# Designing a minibinder against a DUF4296 domain protein

The target is a DUF4296 domain-containing protein from the FCB group of bacteria, and the sequence used may be only one domain of it.

Target: METKTIKKVIYPIILLLLSACYNINESNTPIPENFFNKEKMVDVLTDIQIIEGTLIYNRVNNKDGKELKEEYYNQVFLEYNITALDFKQNMDYYTSKPKLMEEVLDNVLENLNERQAKLEQKIANEKVIEDSLRLIYTQDSIKIADSIQQIKNKNLSVNN

Starting binder, 63 residues: MEIFDEDDEDDYFGYMLRAVLEEIRANPGGGDDEAQYYARVYRRLKQLRKLFSRIAFLQARLA

Backbone model:
């Protein structure tokens, strides 16, 4: 059997397993050994989402995102003193409890909405500064032009 | 589905979004309380993906 044929057969089996896990998971997802409370889970997922946004930008710029993804995830894991296995086990646990996952995602959404607002405000502030500088530059250019014209008018008046 | 691909594309949010969407489609809007929680999770995941894309755009503008 070729590798691609195996993948095409495996994908339907994986989907069936996910359906079975959903039907079974109500009672079978173990509490992780290194359990993240809701606040830690929110913080970890918020940082992971920021990384995913950065990886999307890098893919648009034709950078190899696979090694970057592992590096960025590992930095988050080091920051929180957790392992990739810890993260996977907690994701599985929270995904199996949709009410709890909804609460976590609401808080992550709040964090990301705040980040978006700060970024938009920063862009707006930079535009205000840019427009103010352009106005000042335009006014200085007008003053210089007026001064030159006054010099020209003075010279014409003397010669006339 | 994003079935392309490769097992090495480990986006847990993308994976969870697909799983939640399939669950919603299999159990459309019934009286099942758990299905309603999954529908709310799906809406939050959609909001996250949209916000996620917007933040990436804004960060690129500031770079």
């Amino acid at each position: 059997m070729e590798t691609k044929t195996i993948k095409k057969v495996i994908y339907p089996i994986i989907l069936l397993l996910l359906s079975a896990c959903y039907n079974i998971n109500e009672s079978n997802t173990p509490i992780p050994e290194n359990f993240f409370n809701k606040e830690k889970m929110v913080d970890v997922l918020t940082d992971i989402q920021i990384i995913e946004g950065t990886l999307i930008y890098n893919r648009v710029n034709n950078k190899d995102g696979k090694e970057l993804k592992e590096e960025y995830y590992n930095q988050v894991f080091l920051e929180y003193n957790i392992t990739a296995l810890d993260f996977k086990q907690n994701m599985d646990y929270y995904t199996s409890k949709p009410k709890l996952m909804e609460e976590v995602l609401d808080n992550v959404l709040e964090n990301l909405n705040e980040r978006q607002a700060k970024l938009e405000q920063k862009i707006a502030n930079e535009k205000v500064i840019e427009d103010s500088l352009r106005l000042i530059y335009t006014q200085d250019s007008i003053k210089i032009a007026d001064s030159i014209q006054q010099i020209k008018n003075k010279n014409l008046s003397v010669n006339n | 589905m994003e079935i392309f691909d490769e097992d090495d594309e480990d986006d847990y949010f993308g994976y969870m979004l697909r799983a939640v969407l399939e669950e919603i489609r299999a159990n459309p809007g019934g009286g099942d309380d758990e299905a309603q929680y999954y529908a709310r999770v799906y809406r939050r995941l959609k909001q996250l993906r949209k916000l996620f894309s917007r933040i990436a755009f804004l960060q690129a503008r500031l770079a």

The site is mostly helical. The binder's second helix runs along the target from P98 and K99, past the acidic pair E102 and D106, over a hydrophobic strip formed by L105, V108, L109 and L112, and on to R115, E120 and I123. The binder's first helix and the loop before it lie near target Q49, E52, F87 and M91.

All structures and outcomes here are computed rather than measured, with each mutation's effect inferred from how a predicted interface is rated. Every variant is made from the incumbent, the best design so far, and its mutations are kept only if it ranks higher.

## The central interface and its flanks

The first variant combines F13L, Y15F and R40N. Binder F13 rests against target Q49, binder Y15 has no consistent partner, and binder R40 forms a salt bridge with target E102. The variant ranks about level with the starting design. L13 only grazes Q49, N40 still meets E102 without the charge pairing, and binder D10 loses its backbone hydrogen bond to target K69. The bridge from position 40 seems dispensable, at least in this combination.

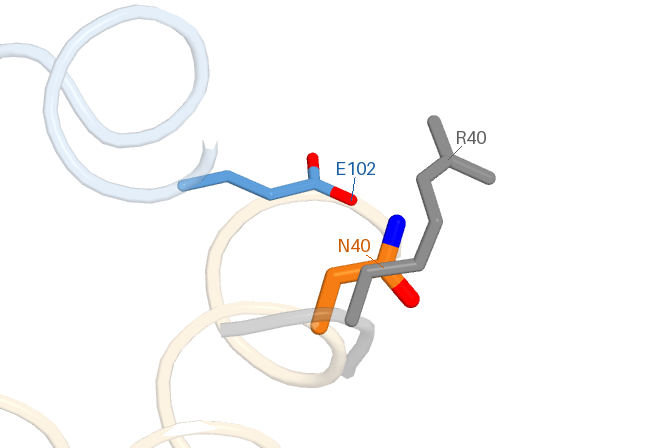
R40N beside target E102, with the old side chain in gray, the new one in orange and the target in blue. Dashes in these pictures mark polar contacts in a single prediction; the text follows the consensus of the predictions, so the two can differ.

F52Y adds a hydroxyl to a binder ring that lies against target Q49, E52, G53 and I56. The ranking is essentially unchanged. Tyrosine keeps the same partners, although the pose shifts and binder F4 reaches target E70. The ring common to both residues probably does the useful work.

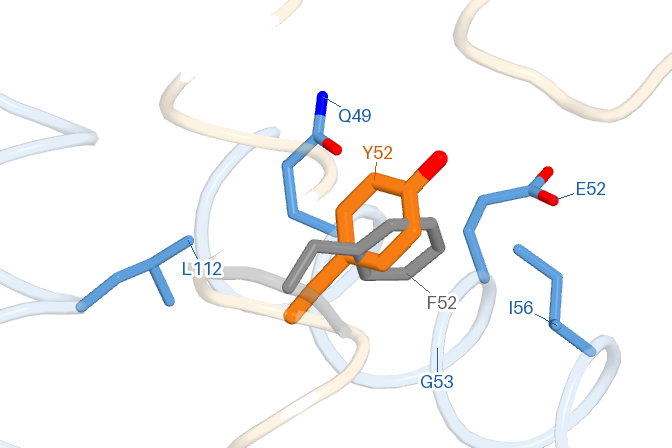
F52Y among target Q49, E52, G53, I56 and L112.

V41H replaces a small, branched side chain on the second helix that touches target P98 and E102. This variant ranks lower, and the prediction cannot place the binder reliably. With no new contacts to inspect, a reasonable guess is that the larger, more polar histidine fits poorly where the helices come close.

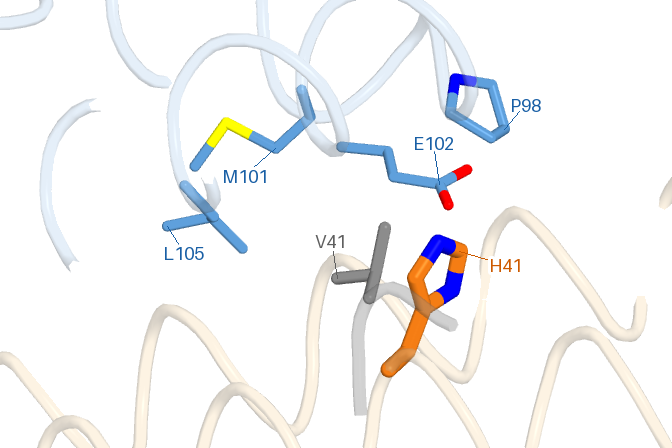
V41H with target P98, M101, E102 and L105.

E22Y puts an aromatic ring on the first helix, at a position with no lasting contact with the target. It ranks alongside the incumbent. The tyrosine finds no partner either, which probably explains why so different a side chain matters so little.

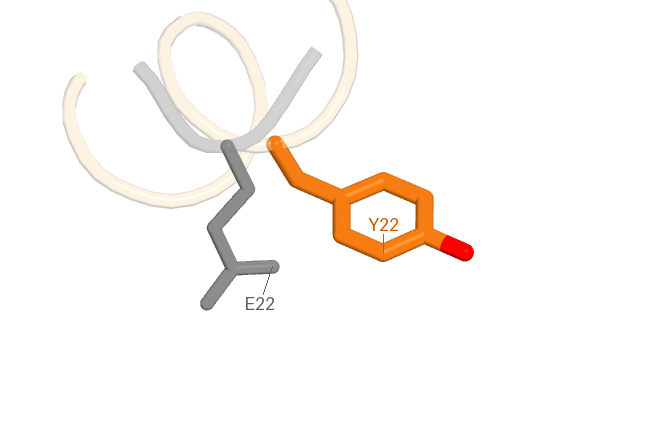
E22Y, with the old binder laid onto the new pose and no target residue near enough to draw.

## Charged groups along the second helix

R44K exchanges one positive side chain for another. Binder R44 forms salt bridges with target E102 and D106 while lying across target L105 and L109. The variant ranks higher and becomes the incumbent, so K44 carries forward. Lysine retains all those contacts, while binder Q47 loses touch with L109. The contacts do not explain the gain, though a compact amino group may sit between the acids more easily than arginine's broad guanidinium.

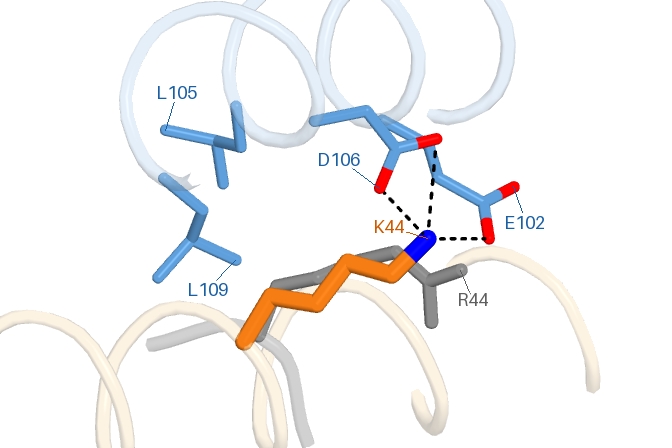
R44K with target E102, L105, D106 and L109.

F13Y, R40M and I55M come together. In the incumbent, binder F13 touches target E52, binder R40 pairs with target E102, and binder I55 sits among target L112, R115 and Q116. The combination ranks far lower and yields no dependable pose. Methionine removes the charge at 40 and replaces a compact branched group at 55 with a flexible chain. Since losing R40 is tolerated in the first variant, the other changes are plausible suspects, but none is tested alone.

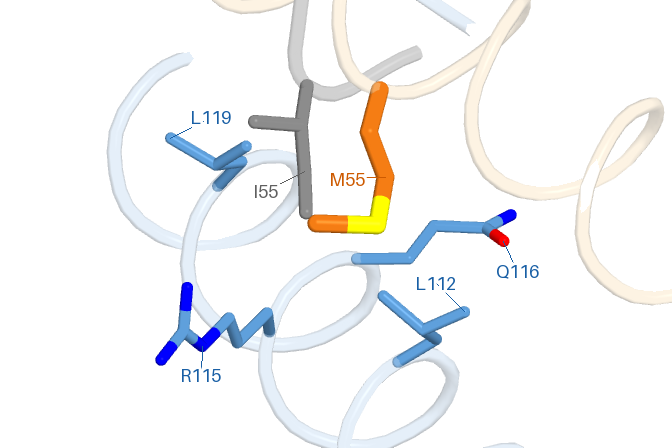
I55M with target L112, R115, Q116 and L119.

The next variant carries Y37F, L58D and Q59E. Binder Y37 covers target P98, K99 and E102, and binder L58 lies against target L119, E120 and I123. Binder Q59 hydrogen-bonds to target R115 and also touches L119. The result ranks lower, with the binder's placement uncertain. An aspartate at 58 would give up hydrophobic contact and bring a negative charge near E120, a likely cost that cannot be separated from the other mutations.

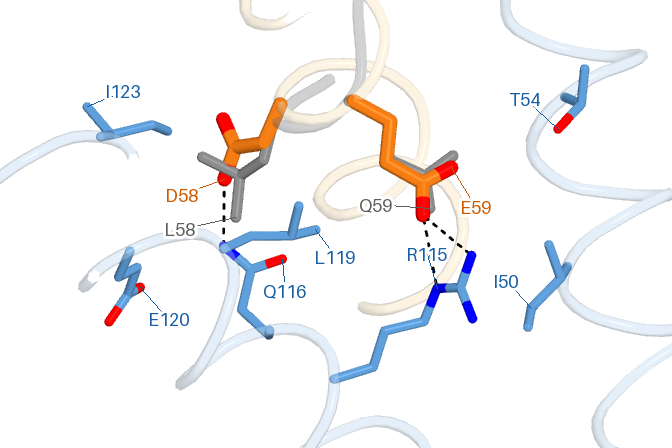
L58D and Q59E with nearby target residues, including R115, L119, E120 and I123.

Y37V, R49Q and Q59D again alter the ring over target P98, K99 and E102 and the hydrogen bond to target R115, along with binder R49, which has no regular partner. This set ranks about even with the incumbent. V37 keeps P98 and K99, and D59 forms a salt bridge with R115 but leaves target L119. The pose shifts: binder Y12 trades target Y73 for target L45 and I48 and a hydrogen bond to target Q49, while binder L48 loses target V108. Gains and losses may cancel, and a ring at 37 appears unnecessary.

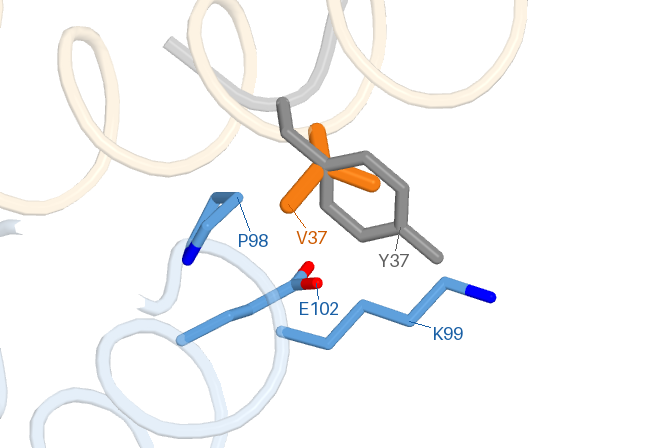
Y37V with target P98, K99 and E102.

D11Q, R40N and L45V span the loop and the second helix. Binder D11 sits against the like-charged target E52, binder R40 bridges to target E102, and binder L45 meets target L105. The variant ranks lower, and no trustworthy arrangement emerges. R40N is tolerated earlier in different company, so a shortened reach toward L105 or a longer side chain in the loop may be responsible.

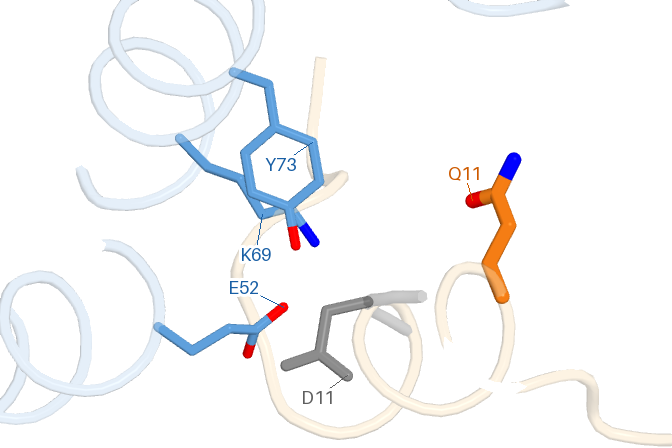
D11Q near target E52, K69 and Y73, with the variant laid onto the earlier design's pose.

## The target surface from K88 to L109

Y15K places a positive charge where the binder's tyrosine only brushes target K88. The rank hardly moves. Lysine makes no persistent contact, suggesting that position 15 contributes little in this pose and that the side chain can turn away from the like charge.

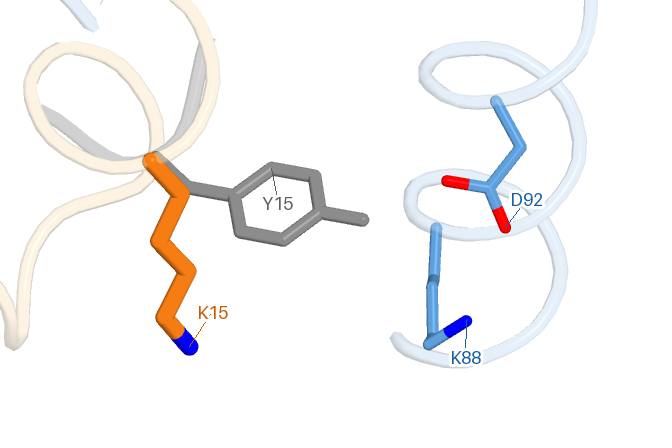
Y15K near target K88 and D92.

K44Y substitutes a ring for the lysine that bridges target E102 and D106 and crosses target L105 and L109. It ranks far lower, leaving no credible pose. Tyrosine cannot form those salt bridges and is stiffer than lysine or arginine, so lost charge pairing and poor fit are both likely causes.

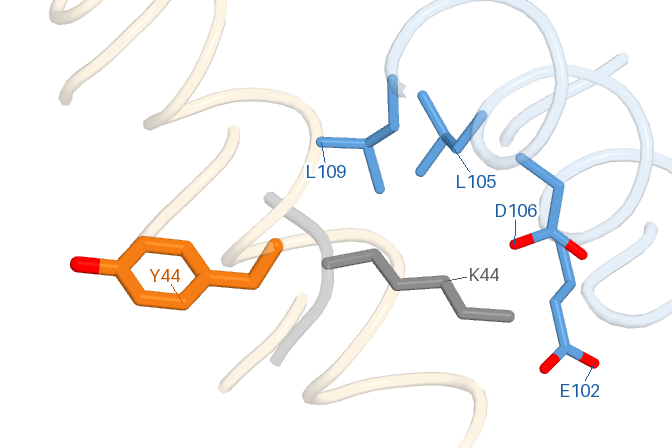
K44Y with target E102, L105, D106 and L109, the variant laid onto the earlier design's pose.

Y38F removes only the hydroxyl from a binder ring that leans on target P98. The variant ranks lower. F38 no longer holds a stable contact with the target. Elsewhere, binder I3 reaches target K88, and binder Y12 moves from target Y73 to target L45 and I48. The hydroxyl may help hold the ring in place through a polar interaction.

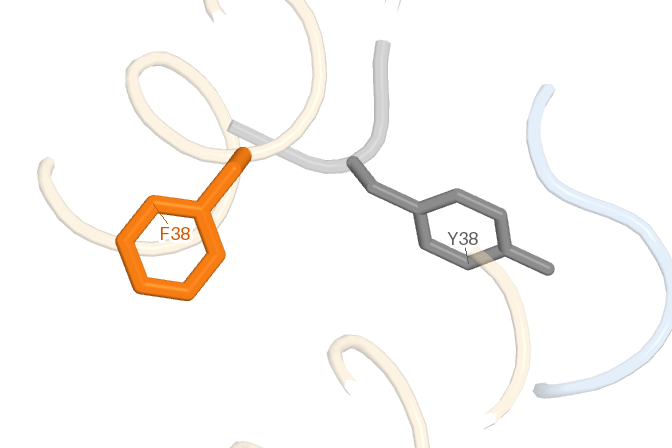
Y38F, with the old binder laid onto the new pose and no target residue within drawing range.

Y12R, K44E and L58P affect widely separated contacts. Binder Y12 touches target Y73 and F87, binder K44 pairs with target E102 and D106, and binder L58 meets target L119, E120 and I123. Together they rank far lower, and the predicted complex is unreliable. Each could do harm: arginine brings charge to an aromatic patch, glutamate faces other acids, and proline disrupts helical hydrogen bonding. Their separate effects are unknown.

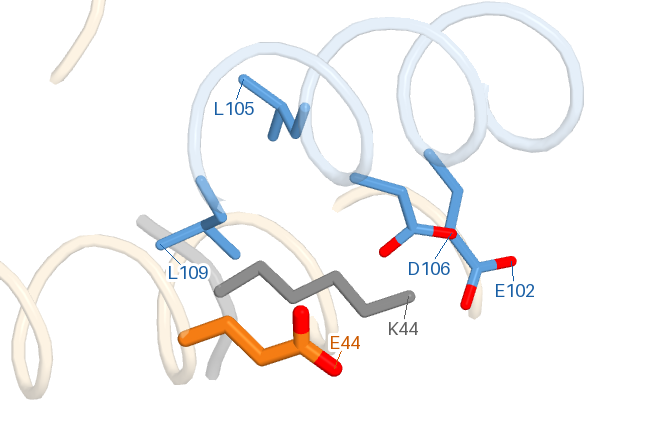
K44E facing target E102, L105, D106 and L109, with the variant laid onto the earlier design's pose.

## The loop beside target E52 and the hydrophobic strip

D11R reverses the charge of the loop aspartate that lies against target E52. This variant ranks far lower, with no convincing placement of the binder. Simple electrostatics would favor the swap, so charge seems not to be the whole story. The loop may lack room for a long side chain, which would also fit the earlier variant containing D11Q.

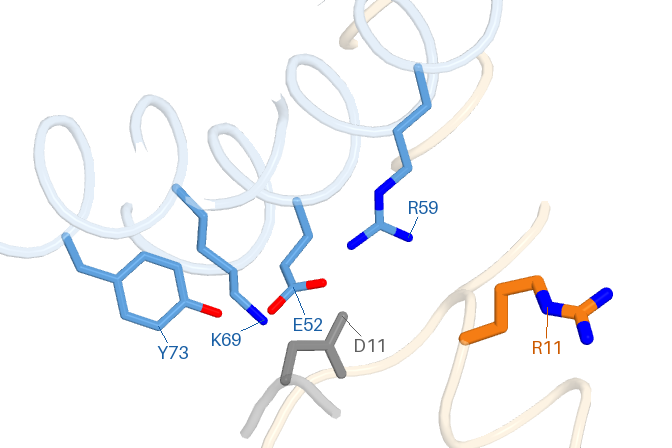
D11R near target E52, R59, K69 and Y73, with the variant laid onto the earlier design's pose.

Another variant combines D11G, Y37E and L48I. These replace the aspartate beside target E52, the ring over target P98, K99 and E102, and the leucine on target V108, L109 and L112. It ranks far higher, and all three mutations join K44 in the new incumbent.

Binder G11 only skims target E52 and Y73. Binder E37 stays on P98 and K99 and forms a salt bridge with the lysine. Binder I48 keeps the leucine's partners and adds target Q49 and L105. Meanwhile binder Y12 gains target I48, F77 and M91, and binder L51 loses target Q116. Glycine plausibly removes repulsion without adding bulk and lets the neighboring Y12 settle deeper, while isoleucine may fill the strip better. No variant isolates these mutations, so the credit belongs to the set.

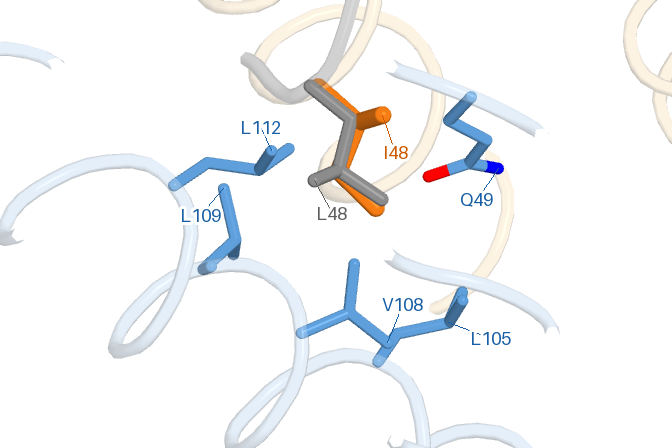
L48I with target Q49, L105, V108, L109 and L112.

## The first helix and the N-terminal loop

Y12F, E23M and R54K are made together. Binder Y12 now nestles among target I48, Y73, F77, F87 and M91, with a backbone hydrogen bond to target E52. Binder E23 has no fixed partner, and binder R54 touches target Q116 and pairs with target E120. The variant ranks far lower. F12 keeps only F87, M91 and the backbone bond. K54 stays on Q116 without the salt bridge, and M23 reaches target T95. Binder F13 trades its backbone bond to E52 for contact with target Q49, and binder Y15 loses M91 and a hydrogen bond to target D92. The losses around either 12 or 54 could explain the drop.

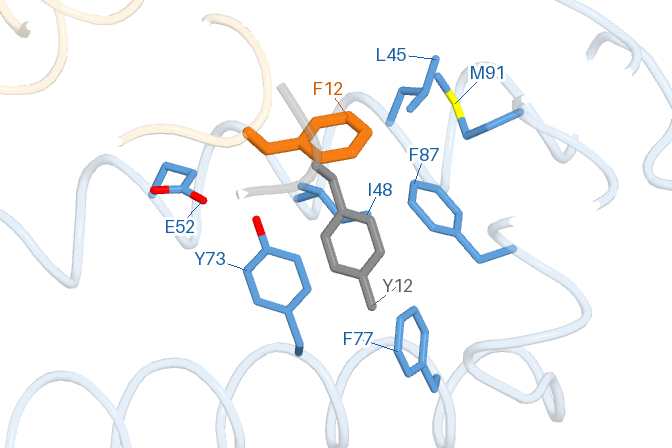
Y12F among target L45, I48, E52, Y73, F77, F87 and M91.

A19E puts a longer, charged side chain where the binder's alanine lightly contacts target T95. It ranks far lower than the incumbent. E19 finds no steady partner, and the pose shifts. Binder Y12 loses target I48 and Y73 and its backbone bond to target E52, while binder F13 gains target M91 and M101 and binder Y38 meets T95. Glutamate probably cannot fit so near the target without displacing the first helix.

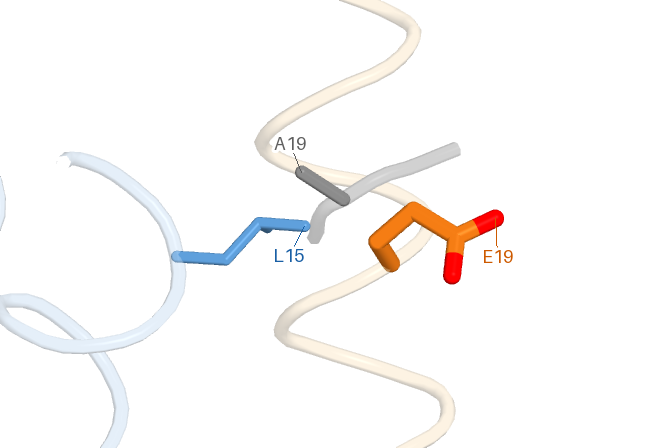
A19E with target L15, the old binder laid onto the new pose.

Y12F on its own takes the hydroxyl off the ring surrounded by target I48, Y73, F77, F87 and M91. The single mutation also ranks far lower, so it is enough for a large drop without E23M or R54K. F12 again keeps F87, M91 and the backbone bond to target E52 but loses its other partners. Binder F13 loses its own bond to E52, binder Y15 and M16 lose their packing against target D92 and L45 respectively, and binder L51 regains target Q116. The hydroxyl seems to help seat the whole helix, although no hydrogen bond from it is evident.

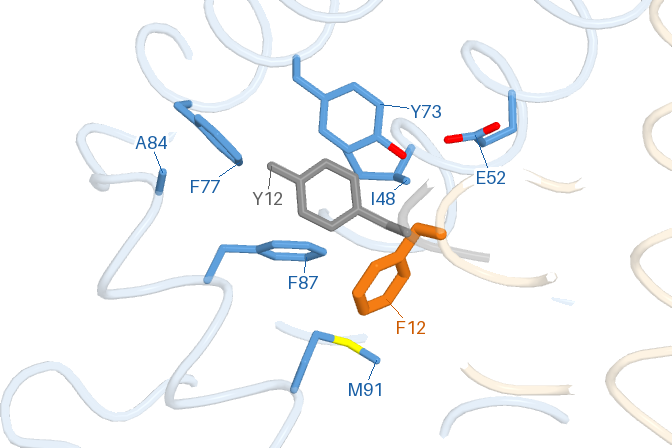
Y12F with target I48, E52, Y73, F77, A84, F87 and M91.

I3E adds a charge to the binder's N-terminal loop, where the isoleucine makes no sustained contact. The variant and the incumbent rank about the same. E3 is also unpaired, and binder F52 loses target I56 at no apparent cost. Position 3 probably lies outside the working interface.

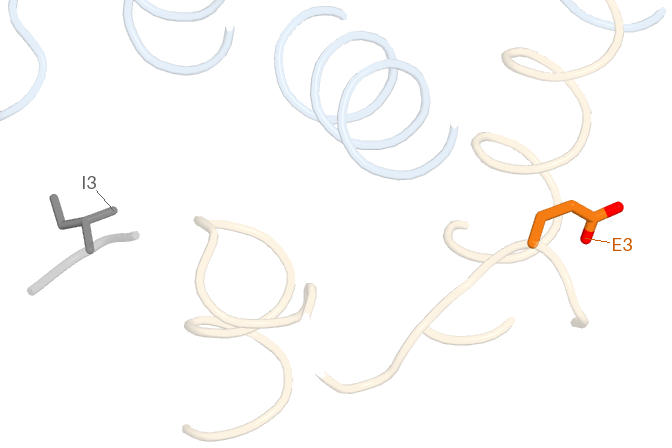
I3E, with the old binder laid onto the new pose and no target residue close enough to show.

## The whole interface

The best design overall carries D11G, Y37E, R44K and L48I, and it ranks far higher than the starting binder.

Final binder: MEIFDEDDEDGYFGYMLRAVLEEIRANPGGGDDEAQEYARVYRKLKQIRKLFSRIAFLQARLA

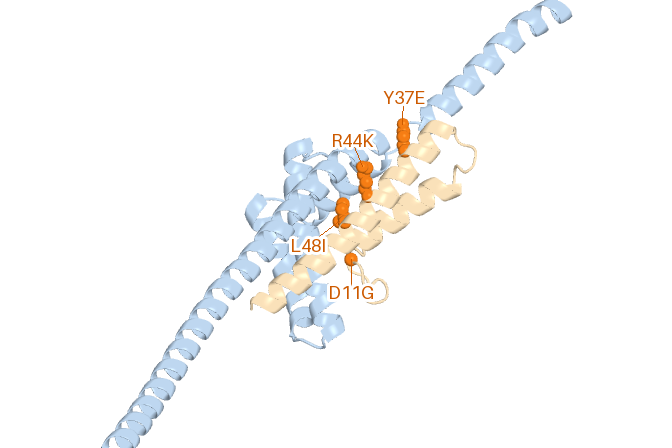
The final complex, with the target in pale blue, the binder in pale orange and the side chains that differ from the start as orange spheres.

On the binder's first helix, the predictions favor tyrosine at 12, seated among target I48, Y73, F77, F87 and M91. Even phenylalanine is a poor substitute. Binder Y15 and M16 extend this patch, and the backbone at 12 and 13 bonds to target E52. The surrounding positions appear to need small residues: alanine is favored over glutamate at 19, and glycine at 11 belongs to the best combination, whereas arginine there is strongly disfavored despite the nearby acid.

On the second helix, the predictions favor a flexible positive side chain at 44, preferably lysine, between target E102 and D106. They prefer valine to histidine at 41 and tyrosine to phenylalanine at 38, where the final design hydrogen-bonds to the backbone of target T95 and S96. Glutamate at 37, facing target K99, and isoleucine at 48 are supported as part of a set. Binder L45, L51, F52, I55, L58 and L62 complete the hydrophobic face. Tyrosine is tolerated at 52, while changes at 45, 55 and 58 occur only in combinations that rank lower.

Binder positions 3 and 22 tolerate the substitutions tried. For predicted binding, the changes to avoid are removing the positive charge at 44, removing the hydroxyl at 12 or 38, and putting larger polar or charged side chains at 11, 19 or 41.